Interviewer: An arginine stands out on a helical face of HU-beta, a bacterial DNA-binding protein, one turn along from an aspartate. That face is the site for our nanobody.

The target sequence is: MNKSELIEAIANGSGVTKADASRVLDTFMTTVTDALRSGDQVVLPGFGSFSTGNRSARTGRNPQTGETIEIKASRVAKFKAGKSLKEAVQEA

The starting nanobody is: QVQLQESGGGLVQPGGSLRLSCAASGDISSYDSLGWYRQSPGKQRELVATINKYGYTYHVYSVKGRFTISRENAKNAWYLQMNSLKPEDTGVYYCHAFSFGLPGSWGQGTQVTVSS

Backbone model:
Amino acid sequence: MNKSELIEAIANGSGVTKADASRVLDTFMTTVTDALRSGDQVVLPGFGSFSTGNRSARTGRNPQTGETIEIKASRVAKFKAGKSLKEAVQEA
Amino acid sequence: QVQLQESGGGLVQPGGSLRLSCAASGDISSYDSLGWYRQSPGKQRELVATINKYGYTYHVYSVKGRFTISRENAKNAWYLQMNSLKPEDTGVYYCHAFSFGLPGSWGQGTQVTVSS
């Protein structure tokens, strides 16, 4: 299922136009993005949560040369499935 | 990929106001989100505010009620109205254009200094 197919499913299931469903989905994506960029999280109880994690700065080795390199700290976006979603997937 | 240029930065007293502008070299109407970020020395660049292509705005808590983002698609520009400025608002402000699945674009930055 791609984005266009998801929009159509939402529009049909909720009784709104595809234009309205597209606007809602796009705004959901930018809102979640902005929340995570600001250090907040988005929690949908039972379904799951969106949050950021961090990787600390560390040293490693260049696999081609063997030389020590610095690996910079990074932020990662993540989704953690909630209980209801996990159980529903198992019952398929 | 559009080129972005900020303007409107400067030195202002606490409680003062500034209006930042971001001018784009091309069409901005199709970007998923347009934004303002700021960076103080020695700190990571942080989000200040965004406006999506439908006009929905997001402001971080520290600037809510004081800053307002807006856009003018016809002028390929967006703005940050900054009121009730505080010393902690000091930093370099960058504009940013973002779309899912495409490279983003950053401006060069404009200095904002809030000091008595």

How do the two meet?

Designer: The structures and binding effects discussed here are all computed, and none is measured. Numbering runs sequentially along each chain, without an antibody scheme. That arginine is target R37, which lies against the binder's framework residues Y37 and L47 and hydrogen-bonds to Y37. Binder L47 also touches the aspartate, D34.

From CDR2, T50 hydrogen-bonds to target D34, N52 to T27 and T30, Y54 to D26, and Y58 to S38. Binder K53 forms a salt bridge with target D26, and binder Y56 rests on T27. From CDR3, F100 leans on target M29.

Interviewer: Each step is compared with the incumbent, the best design so far. What comes of S33G+Y54L+Y58E in the binder?

Designer: Predicted binding is far weaker, and the nanobody has no reliable placement. In CDR1, S33 only grazes target T30 and D34, but the two CDR2 tyrosines supply both packing and hydrogen bonds. Losing those rings while putting a glutamate near target D34 could explain it, though the changes cannot be separated.

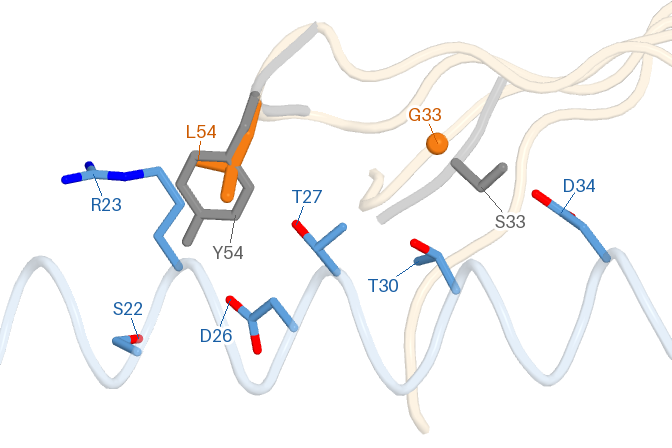
Y54L and S33G are overlaid on the earlier pose, with old side chains gray, new ones orange, and target residues including R23, D26, T30 and D34 blue. Each close-up shows one of several predicted models, with close polar atoms joined by dashes; the description keeps to bonds found in a majority of the models.

Interviewer: What about three histidines in CDR2, T50H+N52H+Y58H?

Designer: They are predicted to impair binding severely, leaving the arrangement uncertain. The original residues hydrogen-bond along the target helix from T27 to S38. Histidine can form such bonds too, but its ring probably cannot reproduce the geometry at all three positions.

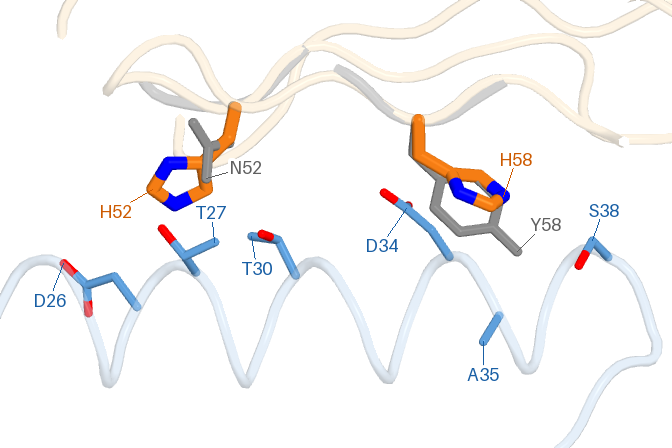
N52H and Y58H are superimposed on the earlier pose beside target T27, T30, D34 and S38.

Interviewer: How does F98W in CDR3 fare?

Designer: It is expected to be a weaker binder. The phenylalanine just brushes target R37, whereas tryptophan settles against target T33. Meanwhile, binder Y37 stops packing against R37, so the new contact may come at the expense of a more useful one.

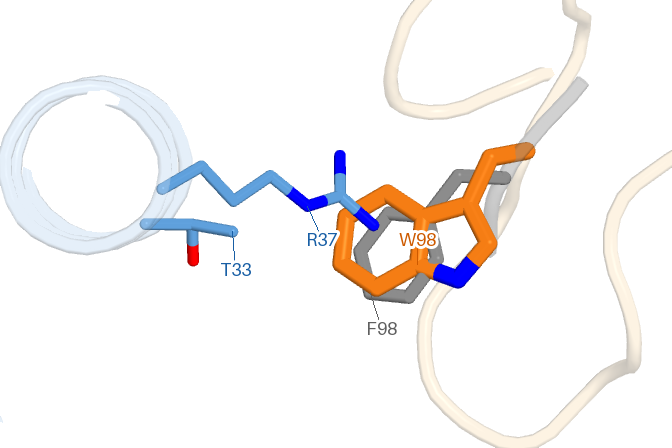
F98W is shown with target T33 and R37.

Interviewer: And F98Y at the same position?

Designer: That is predicted to be deleterious too. Tyrosine lies more fully against target R37 than phenylalanine does, so the contacts do not explain the loss.

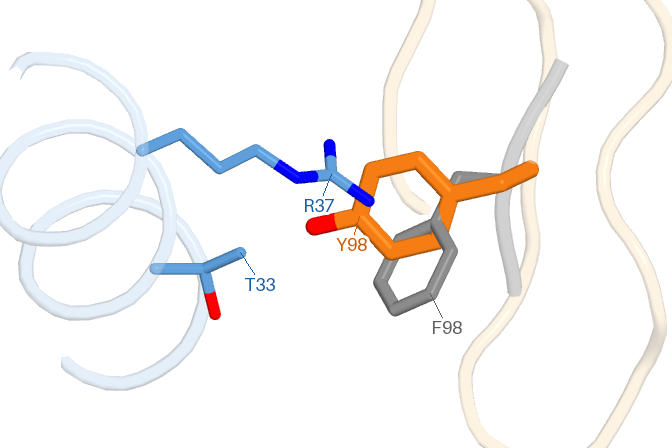
F98Y appears beside target T33 and R37.

Interviewer: What happens with T50R+Y54H+F98D?

Designer: Predicted binding is much weaker, with no dependable model of the complex. The changes replace a threonine bonded to target D34, a tyrosine lying across target R23 and D26, and the ring near R37. The new charges look complementary to D34 and R37, but opposite charges need suitable room and reach to pair. The starting design remains the incumbent.

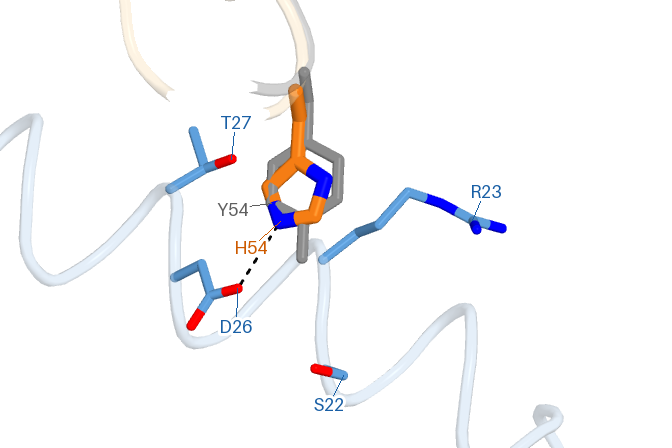
Y54H is shown with target S22, R23, D26 and T27.

Interviewer: What does H96E in CDR3 do?

Designer: It is predicted to improve binding. Histidine hardly reaches target R37, while glutamate forms a salt bridge with it. A carboxylate suits arginine's positively charged guanidinium group, and this is the only change, so that pairing is the likely cause. H96E is carried forward.

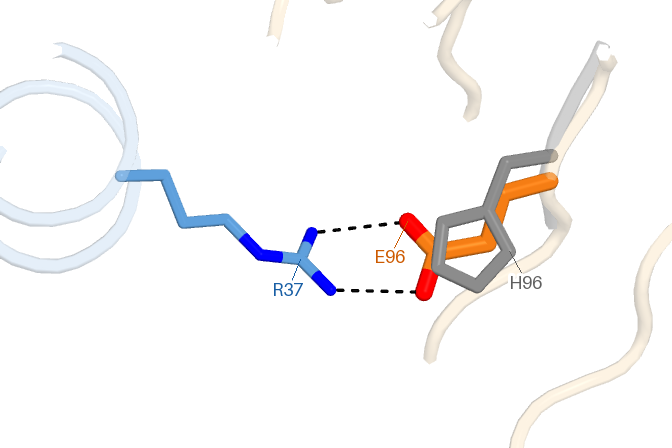
H96E is shown beside target R37.

Interviewer: On that background, how does Y54R fare?

Designer: It is expected to be a far weaker binder, and its position on the target becomes unclear. Tyrosine covers target R23 and D26 and hydrogen-bonds to the latter. Arginine could in principle pair with D26, but it removes the ring and brings positive charge near R23, either of which may hurt.

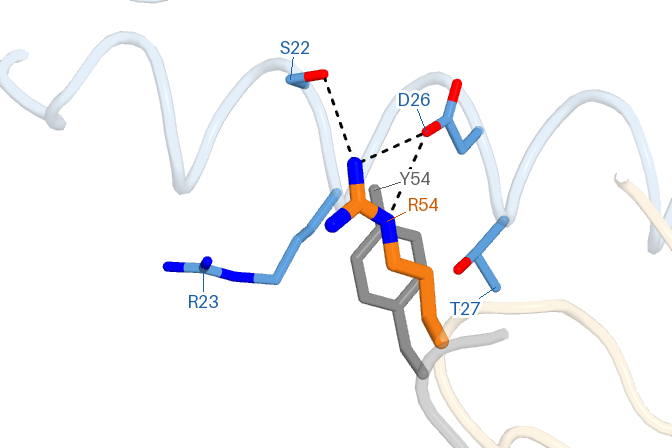
Y54R appears with target S22, R23, D26 and T27.

Interviewer: What about a smaller side chain in CDR3, F98V?

Designer: That change is predicted to impair binding. Valine, like phenylalanine, only skims target R37, so the contacts offer little explanation. With larger and smaller replacements both disfavored, phenylalanine may help shape the loop.

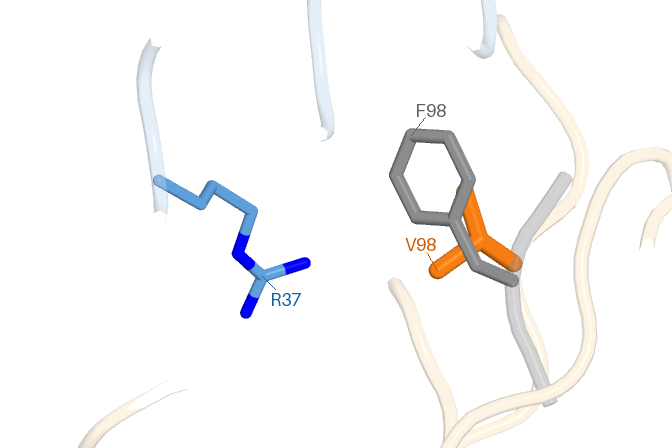
F98V is shown near target R37.

Interviewer: The next step spans all three loops with S33L+Y58F+G104P. What is the result?

Designer: Predicted binding is stronger, and all three changes enter the incumbent. Where serine makes only glancing contact, binder L33 nestles against target T30, T33 and D34. Binder F58 gives up the hydrogen bond to target S38 but lies against both D34 and S38. Position 104 has no lasting target contact before or after, and binder F100 loses its packing against target T30. Leucine filling space beside the threonine methyl groups is a plausible reason for the gain, but this step does not isolate it.

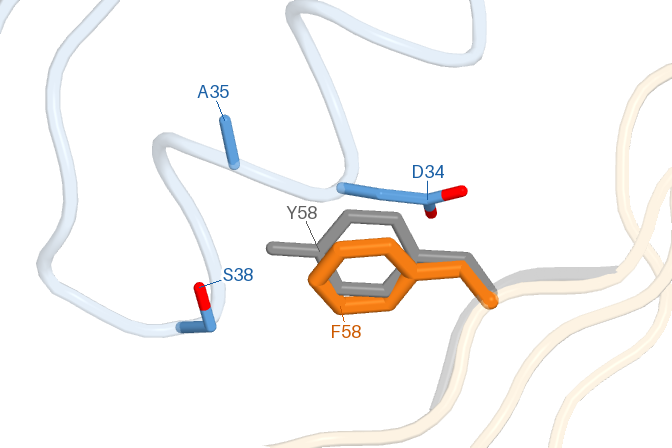
Y58F is shown with target D34, A35 and S38.

Interviewer: And S30I, in the binder's CDR1?

Designer: It is predicted to be about neutral. Neither serine nor isoleucine keeps in contact with the target, so the added hydrophobic surface apparently has nothing to cover. The incumbent keeps serine.

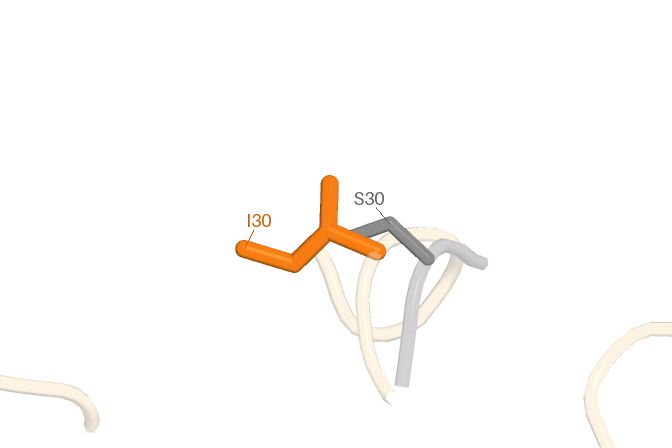
S30I is shown with no target residue close enough to draw.

Interviewer: What follows from L33S+N52Y+E96Q?

Designer: The combination is predicted to be strongly deleterious, and no trustworthy placement emerges. It removes the leucine against the helix, the asparagine bonded to target T27 and T30, and the charge facing target R37. Tyrosine may also be too bulky for the asparagine's place.

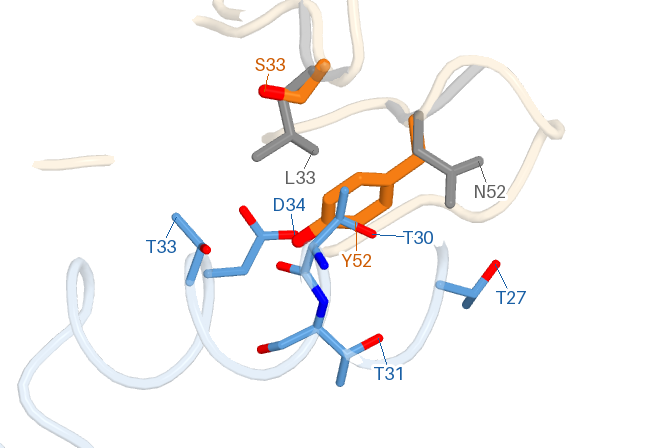
N52Y and L33S are laid onto the earlier pose near target T27, T30, T33 and D34.

Interviewer: How about L33S+E96H, which restores two starting residues?

Designer: This is expected to be a weaker binder than the incumbent. Serine again only grazes target T30 and D34, and histidine trades the salt bridge for a faint contact with target R37. Binder F58 and P104 are still present, so the comparison supports L33 and E96 as a pair, without dividing the credit.

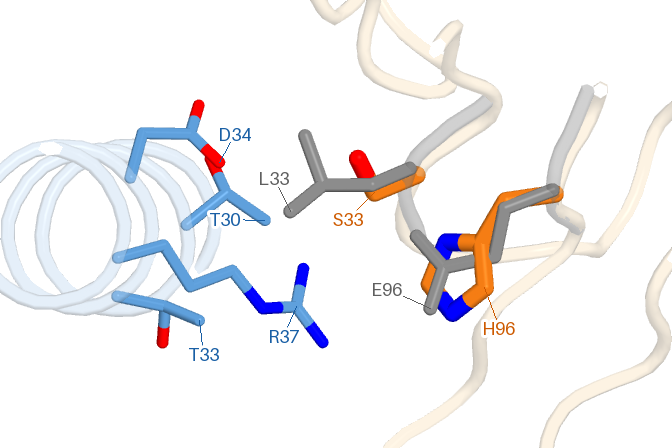
L33S and E96H appear with target T30, T33, D34 and R37.

Interviewer: What does F100I do in CDR3?

Designer: It is predicted to impair binding greatly. Yet isoleucine still rests on target M29, as phenylalanine does, and binder F98 gains packing against target R37. The contacts do not account for so large a loss. Perhaps a flat ring fits the methionine better than a branched side chain.

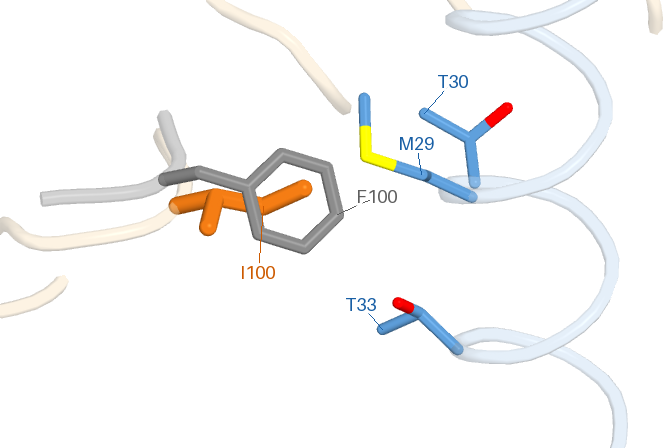
F100I is shown with target M29, T30 and T33.

Interviewer: And F58R+E96Q?

Designer: Predicted binding is far weaker. Binder R58 keeps the phenylalanine's contact with target D34 but loses S38, and Q96 offers target R37 a hydrogen bond in place of the salt bridge. Elsewhere, binder L47 loses its packing on D34, while target T27 loses both its bond to N52 and its packing with Y56. That suggests a disturbance across the interface, which either change might cause.

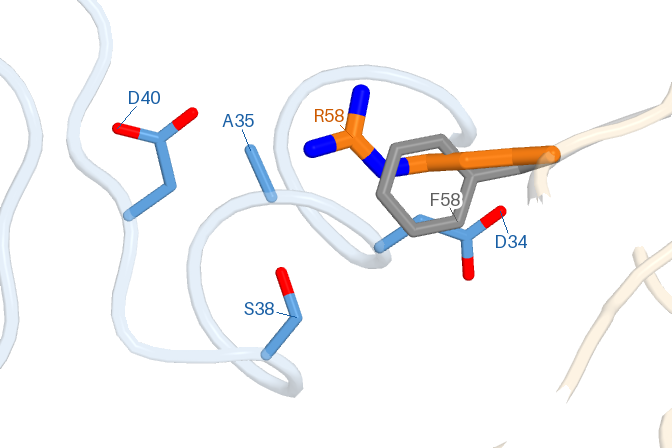
F58R appears beside target D34, A35, S38 and D40.

Interviewer: What comes of G101E in CDR3?

Designer: Predicted binding is essentially unchanged. Neither residue steadily engages the target, so the new charge has no evident partner. Binder F98 gains packing against target R37 while binder L47 loses it against D34. Glycine stays.

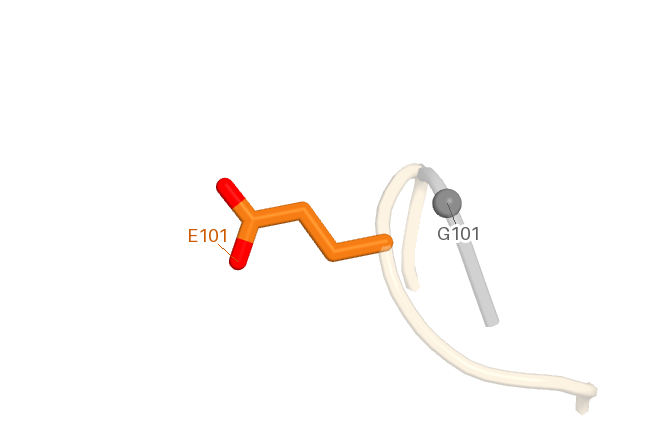
G101E is shown with no target residue within drawing range.

Interviewer: How does D32W+T50N+K53N fare?

Designer: It is expected to be a much weaker binder, with its docking unresolved. In CDR1, D32 only brushes target T30, but binder T50 bonds to target D34 and K53 pairs with target D26. Asparagine cannot preserve that salt bridge, and tryptophan adds considerable bulk. Any of the three could contribute.

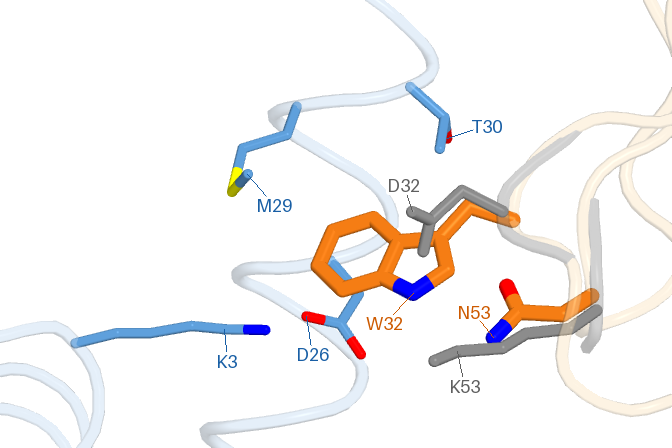
D32W and K53N are shown with target K3, D26, M29 and T30.

Interviewer: What about two positive charges in CDR2, T50R+Y54K?

Designer: They are predicted to be highly deleterious, again without a credible bound arrangement. The threonine and tyrosine already hydrogen-bond to target D34 and D26 and fit against them. Long, flexible cations seem a poor substitute, even with those acids nearby.

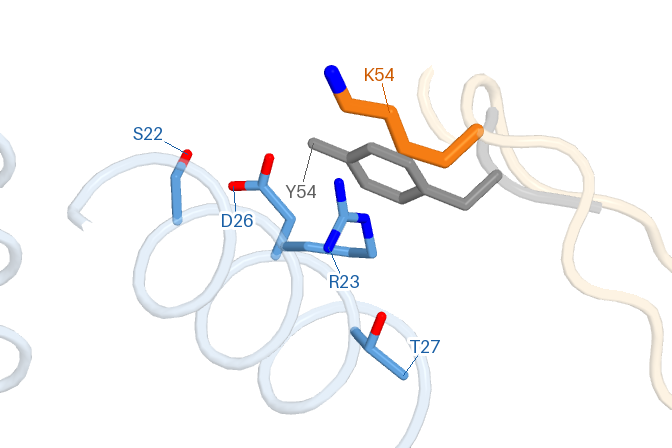
Y54K appears with target S22, R23, D26 and T27.

Interviewer: What happens with Y54Q+Y56L+F98W?

Designer: Predicted binding is weaker. Glutamine retains the tyrosine's packing against target R23 but loses D26. Leucine only skims target T27 and T31, where tyrosine sits against T27. Tryptophan contacts target T33 and R37 more fully than phenylalanine, yet binder Y37 loses its packing on R37, L47 its packing on D34, and N52 its bond to T27. The losses appear to outweigh the additions.

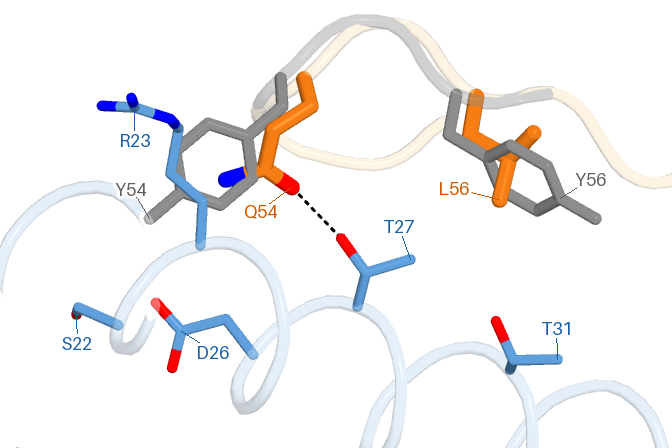
Y54Q and Y56L are shown near target R23, D26, T27 and T31.

Interviewer: And what happens with Y56V+F100Y?

Designer: The pair is predicted to be beneficial, and both changes are kept. Valine preserves the contact with target T27. Binder Y100 still lies against target M29 and adds hydrogen bonds to the M29 backbone and to target T33, although binder L47 loses its packing on D34. The new hydroxyl is an attractive explanation, since it adds polar contacts while keeping the ring, but valine may contribute too.

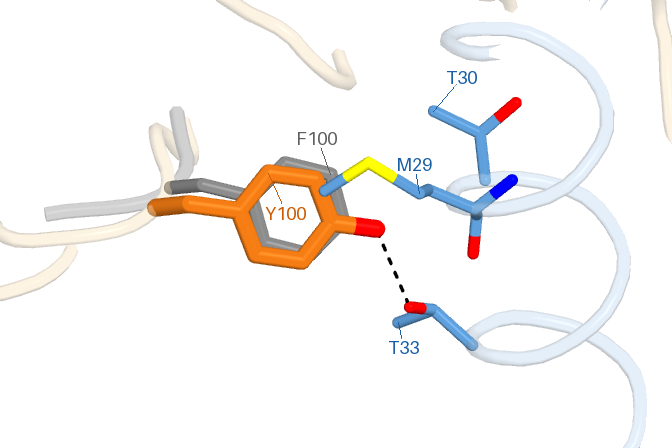
F100Y is shown with target M29, T30 and T33.

Interviewer: Which design is best overall?

Designer: That last one, carrying S33L+Y56V+Y58F+H96E+F100Y+G104P. Its predicted binding is far stronger than the starting design's, and its interface is modelled with confidence.

Its sequence is: QVQLQESGGGLVQPGGSLRLSCAASGDISSYDLLGWYRQSPGKQRELVATINKYGVTFHVYSVKGRFTISRENAKNAWYLQMNSLKPEDTGVYYCEAFSYGLPPSWGQGTQVTVSS

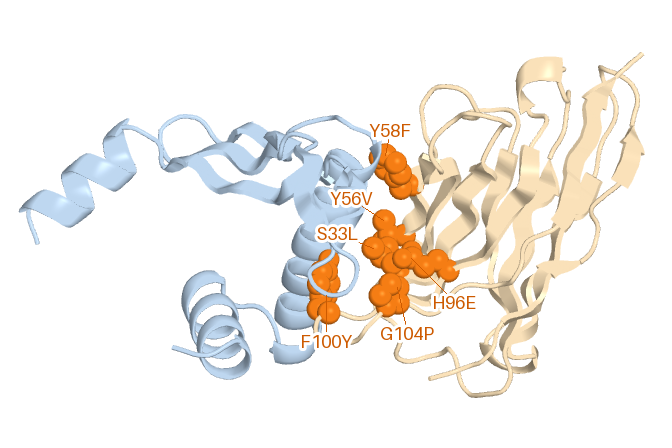
The whole final complex is shown with the target pale blue, the binder pale orange, and side chains that differ from the start as orange spheres.

Interviewer: So what does this target want from a binder?

Designer: The predictions favor a glutamate at binder position 96 to pair with target R37, supported by framework Y37 and L47. Along the middle of the helix, they favor a hydrophobic side chain such as leucine at binder position 33 and an aromatic ring at 100 against target M29, with tyrosine adding hydrogen bonds. Support for L33 and Y100 comes from combined changes.

In CDR2, they favor keeping compact, polar T50 and N52 for target D34, T27 and T30, positive K53 for target D26, and Y54 across R23 and D26. Of those four, only position 54 is varied alone. Valine can serve at binder position 56, and a ring without a hydroxyl at 58.

They argue against replacing binder F98, putting isoleucine at 100 or arginine at 54, and combinations that put bulky or charged residues in place of CDR2's short hydrogen-bonding ones. Changes at binder positions 30 and 101, away from the contact surface, bring no predicted gain.